The surface covered by the nanobody lay across several strands of its target, the bacterial molybdopterin synthase sulfur carrier subunit, and took in the neighbouring loops and a small part of a helix.

Target sequence: MTNSLNIQVVYFAKLRELTGLDQETFSISKGSNPTDLLASINEKHQIDIGSNFKIAVNDEFSDWDVKLNDGDRLVFIPPVTGG

Starting nanobody (VHH) sequence: QVQLVESGGGVVQPGRSLRLSCAASGFTSRLSIMGWYRQAPGKQRELVASILVPFDATNYADSVKGRFTISRDNSKNTMYLQMNSLKPEDTAVYYCAKKDYRLLSPPEYYWGQGTQVTVSS

Computed backbone of the complex, before any changes:
Amino acid sequence: MTNSLNIQVVYFAKLRELTGLDQETFSISKGSNPTDLLASINEKHQIDIGSNFKIAVNDEFSDWDVKLNDGDRLVFIPPVTGG
Amino acid sequence: QVQLVESGGGVVQPGRSLRLSCAASGFTSRLSIMGWYRQAPGKQRELVASILVPFDATNYADSVKGRFTISRDNSKNTMYLQMNSLKPEDTAVYYCAKKDYRLLSPPEYYWGQGTQVTVSS
Repeated sequence: MTNSLNIQVVYFAKLRELTGLDQETFSISKGSNPTDLLASINEKHQIDIGSNFKIAVNDEFSDWDVKLNDGDRLVFIPPVTGG
Repeated sequence: QVQLVESGGGVVQPGRSLRLSCAASGFTSRLSIMGWYRQAPGKQRELVASILVPFDATNYADSVKGRFTISRDNSKNTMYLQMNSLKPEDTAVYYCAKKDYRLLSPPEYYWGQGTQVTVSS
């Protein structure tokens, strides 16, 4: 039994450049959502990524307030550029 | 298990186009990044373009933006690189690559054998 969740985070495009990583595993508190996870990512990497990305949890588009579960995989999907 | 086979390379004059194909077999992962890398003689391998499967978000090196387009055909498990307005600087061996993500495991990396693209007059 653990009070934490292990979440796999996949970095693509700009986020890979900013973090220097293809992927990373975060240990976060049970009850956390993608917004909470983003805050942890921003703090660890000293970056300021906003919620203007779309996200996918376990390969499906998802809302920022869904409850994450142990072993979930989260991907940040860049917005379509207008130029 | 996953095998990548490139095709479409060749010798062309500047300003012309080529279309590279990468056929993947044994593909099992729902989340992957597929991409094209290139390596010119004496240079490090560099990313040219990539696509995030299944969401189809794309990423391009600055040197190819506006000239190259990455795409895929999910029904044929094939990725393409349309290369327009080719320049001598694009001369390189082009590699298809795939990174398959697995839960709680390191991702699996796969590379094709490479296909030569030569742009010269």

Residues are numbered sequentially along each chain, without an antibody scheme. In the starting design, binder I33, L52, A57 and N59 gathered around target F12, and binder F55 lay against target A56, D59, F61 and I77. Binder L31 rested on target V10, R73 and V75, while CDR3 reached target Q8, V10, D22 and Q23. All structures and binding outcomes described here were predicted computationally, and none was measured. Each trial was built on and compared with the current lead, initially the starting design.

In trial 1, S50D in CDR2 was expected to give a much stronger binder. The serine had only grazed target F12, whereas the aspartate sat against that ring and formed a salt bridge with target R16. Pairing with this arginine, which also lay near the like-charged binder K99, probably outweighed the loss of a backbone hydrogen bond between binder R102 and target Q8. This variant became the current lead.

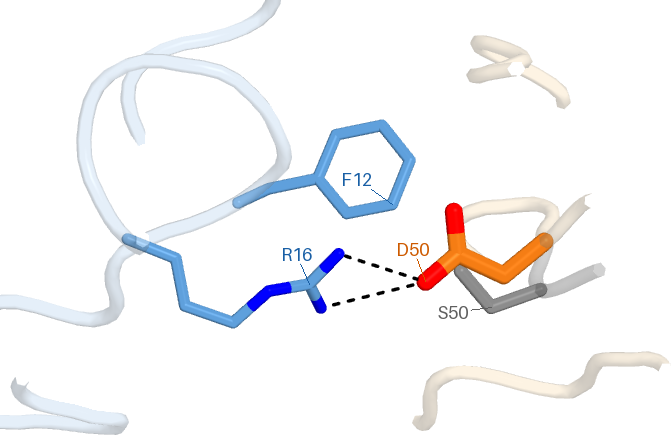
S50D is shown with the old side chain in gray, the new one in orange, and target F12 and R16 in blue. Only one of the repeated predictions is pictured each time, with dashes for its possible hydrogen bonds; some don't hold up in repeat predictions, and the text doesn't count them.

Trial 2 made the CDR1 edit R30H, with no appreciable change in expected binding. The arginine had formed a salt bridge with target E60, while the histidine only brushed target D59 and R73. That bridge apparently contributed little, and the current lead was retained.

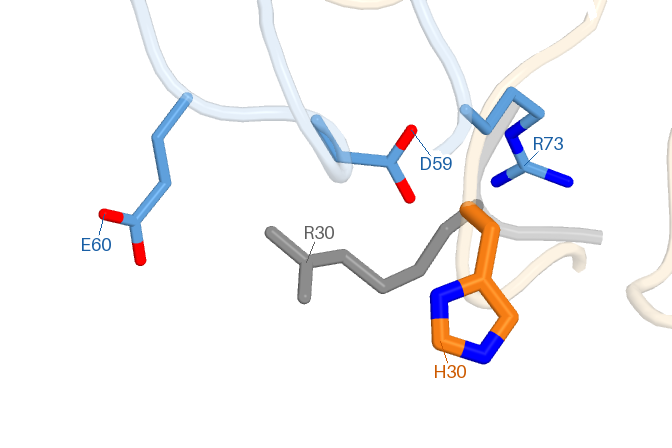
R30H is shown with target D59, E60 and R73.

With A57I in CDR2, the trial 3 variant was expected to be a weaker binder. The alanine had fitted against target F12 and P78; the isoleucine kept F12 but met I77 in place of P78. A larger, branched side chain may have sat less comfortably against this loop, and the edit was dropped.

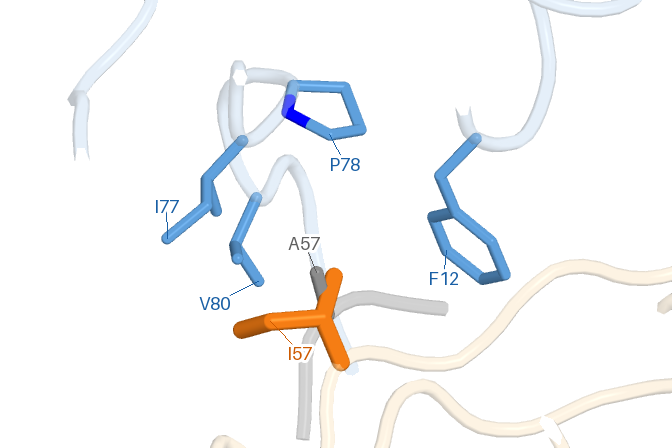
A57I is shown with target F12, I77, P78 and V80.

Trial 4 combined D50Y+A57W in CDR2 and was expected to yield a much weaker binder. The tyrosine lost the salt bridge to target R16 and only skimmed F12 and A13. The tryptophan contacted target F12, A13, I77 and P78 and hydrogen-bonded to the P78 backbone, but binder N59 lost its hold on F12 and A13. New polar contacts from binder R30, R102 and S105 did not compensate. Either the missing charge or crowding by two large rings could have been responsible, and neither edit was kept.

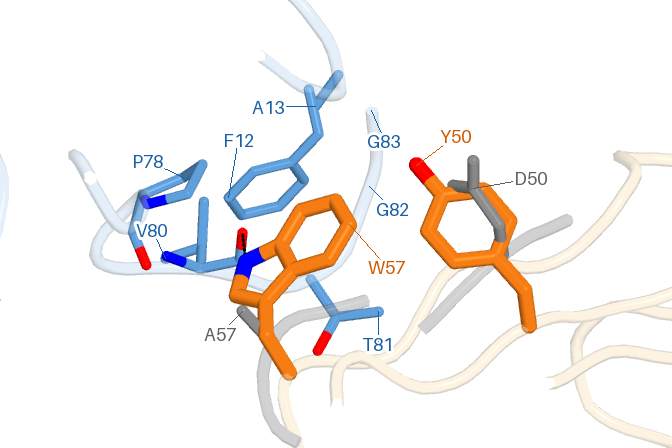
D50Y+A57W is shown with target residues including F12, A13 and P78.

A much weaker binder was expected from L52F, the CDR2 edit of trial 5. The leucine had rested on target F12, and the phenylalanine reached V10 and V75 as well. Despite that wider contact, the rigid ring may have been too bulky for the space beside F12. Leucine was retained.

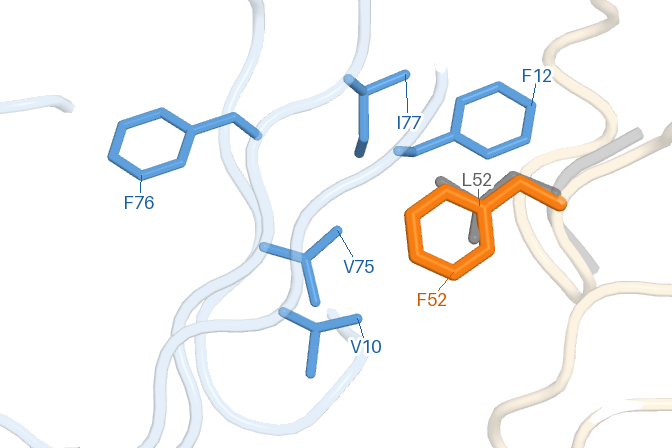
L52F is shown with target V10, F12, V75, F76 and I77.

In trial 6, D50S+A57I was expected to give a much weaker binder, and the pair was discarded. The variant could not be placed reliably on the target, so its contacts were unknown. The result agreed with trials 1 and 3, since it removed the acidic partner of target R16 and enlarged the alanine beside target F12 and P78.

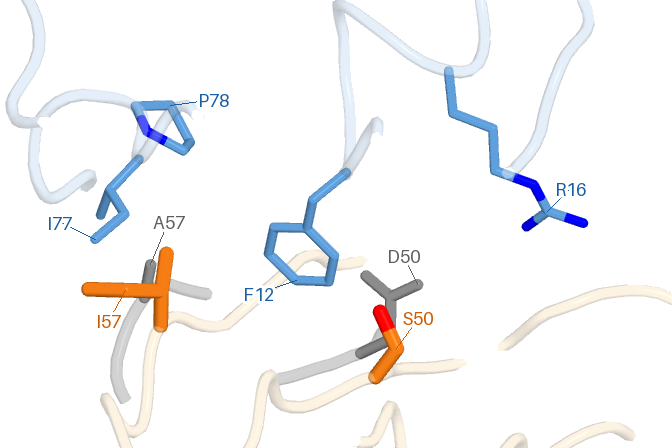
D50S+A57I is shown with target F12, R16, I77 and P78.

The CDR2 edit I51V, in trial 7, left expected binding about the same. Both side chains made only marginal contact with target F12, and the smaller branched hydrophobic residue seemed an adequate substitute. The current lead stayed in place.

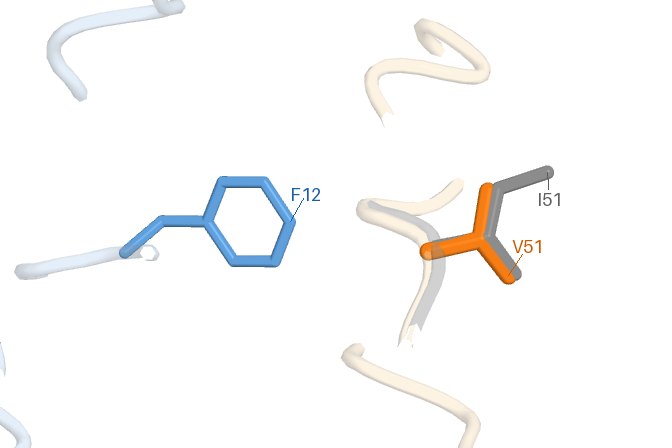
I51V is shown with target F12.

Trial 8 introduced L52V, and the variant was expected to be a much weaker binder. No dependable bound arrangement emerged. Valine is shorter than leucine and branches nearer the backbone, so it may have failed to reproduce the fit against target F12. The edit was rejected.

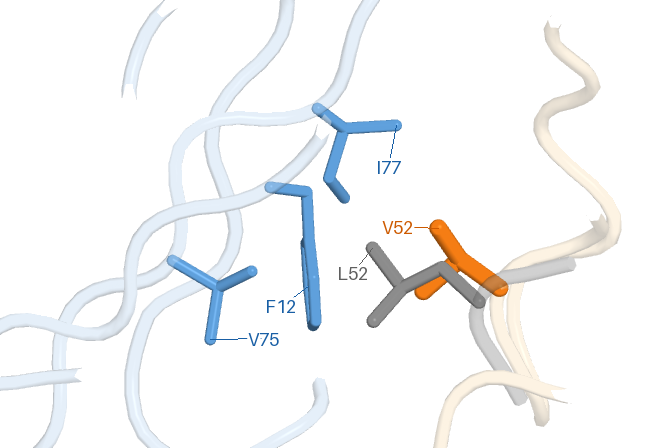
L52V is shown with target F12, V75 and I77.

For R30Y in trial 9, the expectation was a binder of similar strength. The salt bridge to target E60 gave way to a glancing contact with target D59, again suggesting that this position did not need a positive charge. The edit was not carried forward.

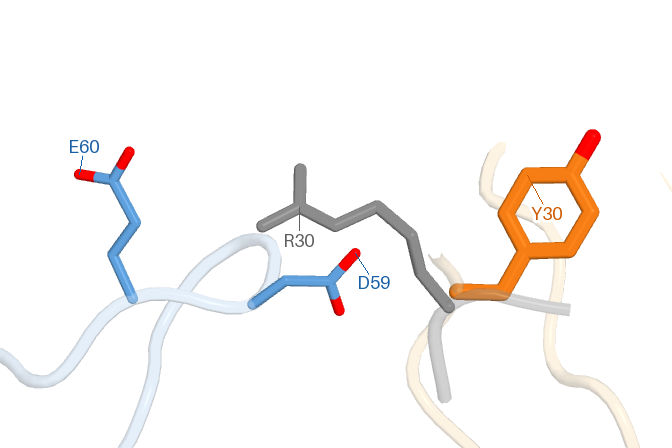
R30Y is shown with target D59 and E60.

In trial 10, I51Q was expected to make a weaker binder and was set aside. The position still only grazed target F12, but binder A57 lost contact with target P78, and binder K99 no longer lay snugly against target D22. Binder R30 gained a salt bridge to target D59. Since valine had been tolerated, the polar glutamine may have disturbed the hydrophobic support of CDR2.

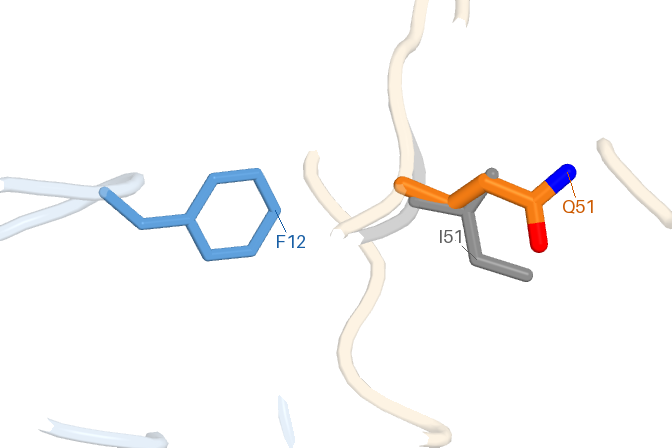
I51Q is shown with target F12.

The L52W variant of trial 11 was expected to be a much weaker binder. Its position on the target was too uncertain for contacts to be assigned. As with phenylalanine, a large ring probably could not take the place of leucine beside target F12, and the current lead stood.

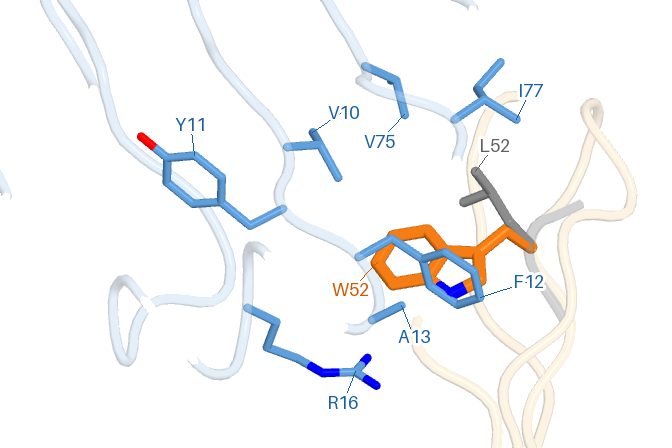
L52W, laid onto the current lead's pose, is shown with target residues including V10, F12, V75 and I77.

Trial 12 paired CDR2 and CDR3 edits, L52N+P106I, and a much weaker binder was expected. The leucine had lain against target F12 and the proline had skimmed target Q23, but the variant gave no trustworthy complex. A polar residue beside F12 was a plausible cause, although neither edit was tested alone. Both were dropped.

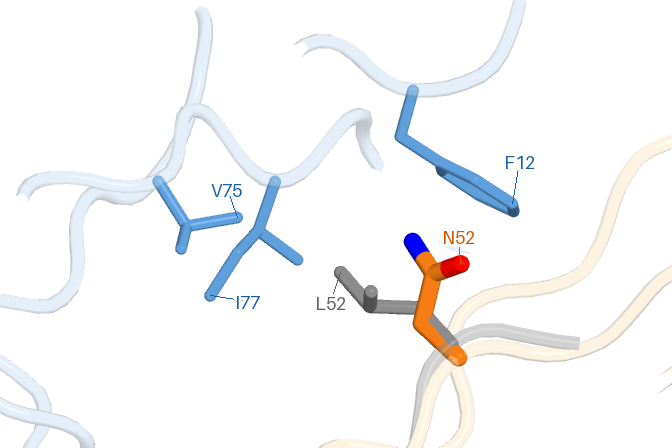
L52N, with the variant laid onto the current lead's pose, is shown with target F12, V75 and I77.

With Y101N in CDR3, trial 13 left expected binding essentially unchanged. The tyrosine had lain against target V10 and Q23. The asparagine kept V10, hydrogen-bonded to Q23 and made a backbone hydrogen bond to target R73, while binder R102 and L103 gained contacts with target Q8. These additions may have offset the lost ring. The current lead was kept.

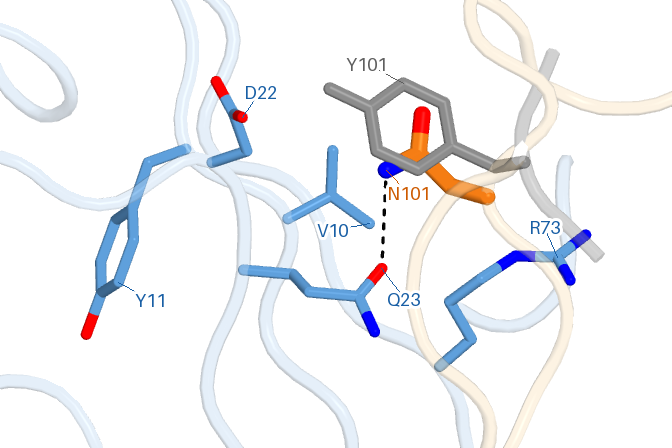
Y101N is shown with target V10, Y11, D22, Q23 and R73.

In trial 14, L31I+N59G, spanning CDR1 and CDR2, was expected to give a much weaker binder. Binder position 31 shifted from target V10 and R73 to D59 and V75, and the glycine gave up the asparagine's close contact with target F12 and A13. Packing was also lost between binder F55 and target D59, and between binder K99 and target D22. The interface appeared to loosen in several places, but the edits' effects could not be separated, and neither was kept.

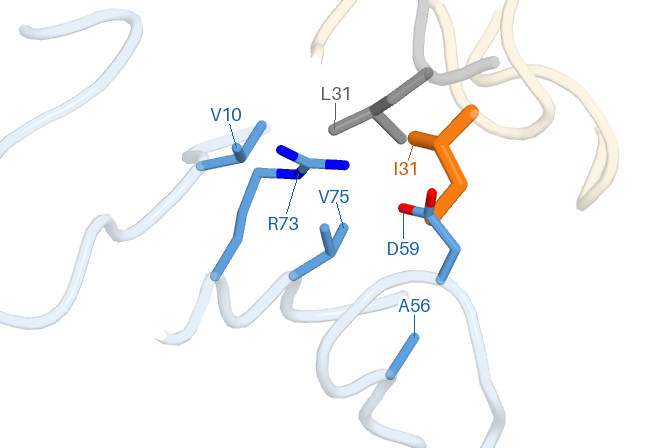
L31I is shown with target V10, A56, D59, R73 and V75.

A comparable binder was expected from R102E, the CDR3 edit of trial 15. The arginine had lightly touched target Q8 and R73, and the glutamate only brushed R73. Reversing the charge produced no salt bridge, perhaps because the position was too peripheral, and the edit was not adopted.

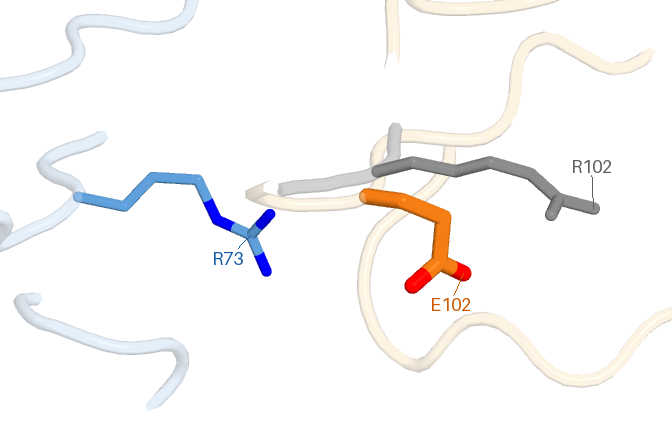
R102E is shown with target R73.

Trial 16 made two CDR3 edits, R102F+P107V, and the variant was expected to be a stronger binder. Like the residues they replaced, the phenylalanine grazed target Q8 and R73 and the valine sat against target Q23. Elsewhere, binder Y109 settled against target D22, and binder R30 gained a salt bridge with target D59. Removing a charge near target R73 or relaxing the proline's backbone constraint may have helped the loop seat, but neither edit could be credited alone. This variant became the current lead.

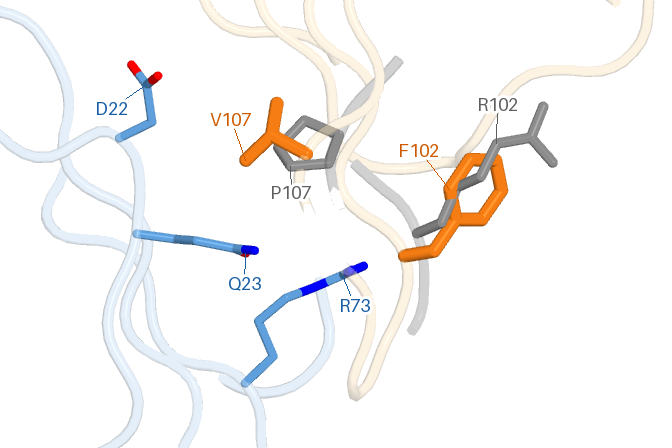
R102F+P107V is shown with target D22, Q23 and R73.

In trial 17, Y101F was expected to give a stronger binder, and it was kept. Both rings lay against target V10, D22 and Q23, and both residues made a backbone hydrogen bond to target R73, so the contacts did not explain the gain. Removing the hydroxyl may have spared the cost of partly burying a polar group.

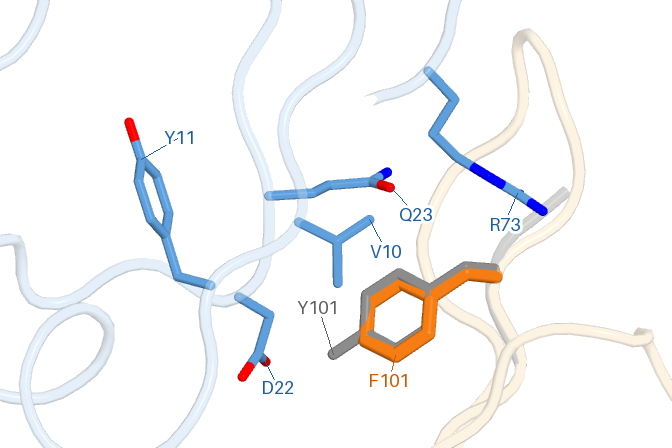
Y101F is shown with target V10, Y11, D22, Q23 and R73.

The best design of the series carried S50D+Y101F+R102F+P107V. It was expected to be a much stronger binder than the starting design, and its interface was predicted with confidence.

Final sequence: QVQLVESGGGVVQPGRSLRLSCAASGFTSRLSIMGWYRQAPGKQRELVADILVPFDATNYADSVKGRFTISRDNSKNTMYLQMNSLKPEDTAVYYCAKKDFFLLSPVEYYWGQGTQVTVSS

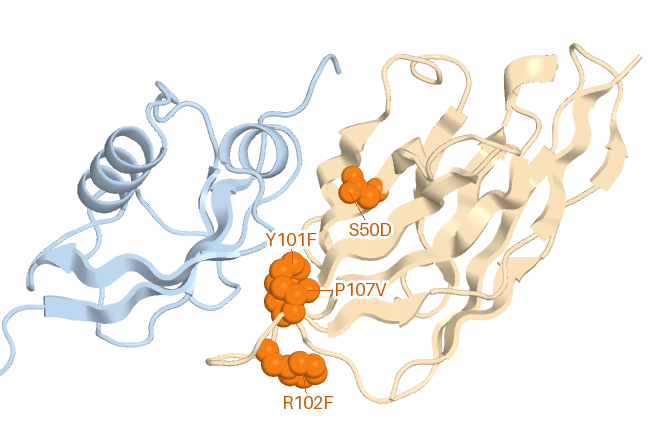
The whole final complex is shown with the target in pale blue, the binder in pale orange and the side chains that differ from the start as orange spheres.

Overall, the predictions favored a binder that fitted closely around target F12 and offered an acidic partner to target R16. On the binder, this meant aspartate at position 50, leucine at 52, a small alanine at 57 and a branched hydrophobic residue at 51. Binder L31 and N59 were best not replaced together, while I33, F55, K99 and Y109 made persistent contacts but were never varied. In CDR3, the predictions favored phenylalanine at 101, against target V10, D22 and Q23, along with the F102 and V107 pair. Binder positions 30 and 102 tolerated changes of charge. The changes to avoid, as predicted, were removing the acid at 50, putting an aromatic or shorter residue at 52, adding bulk at 57 and making 51 polar.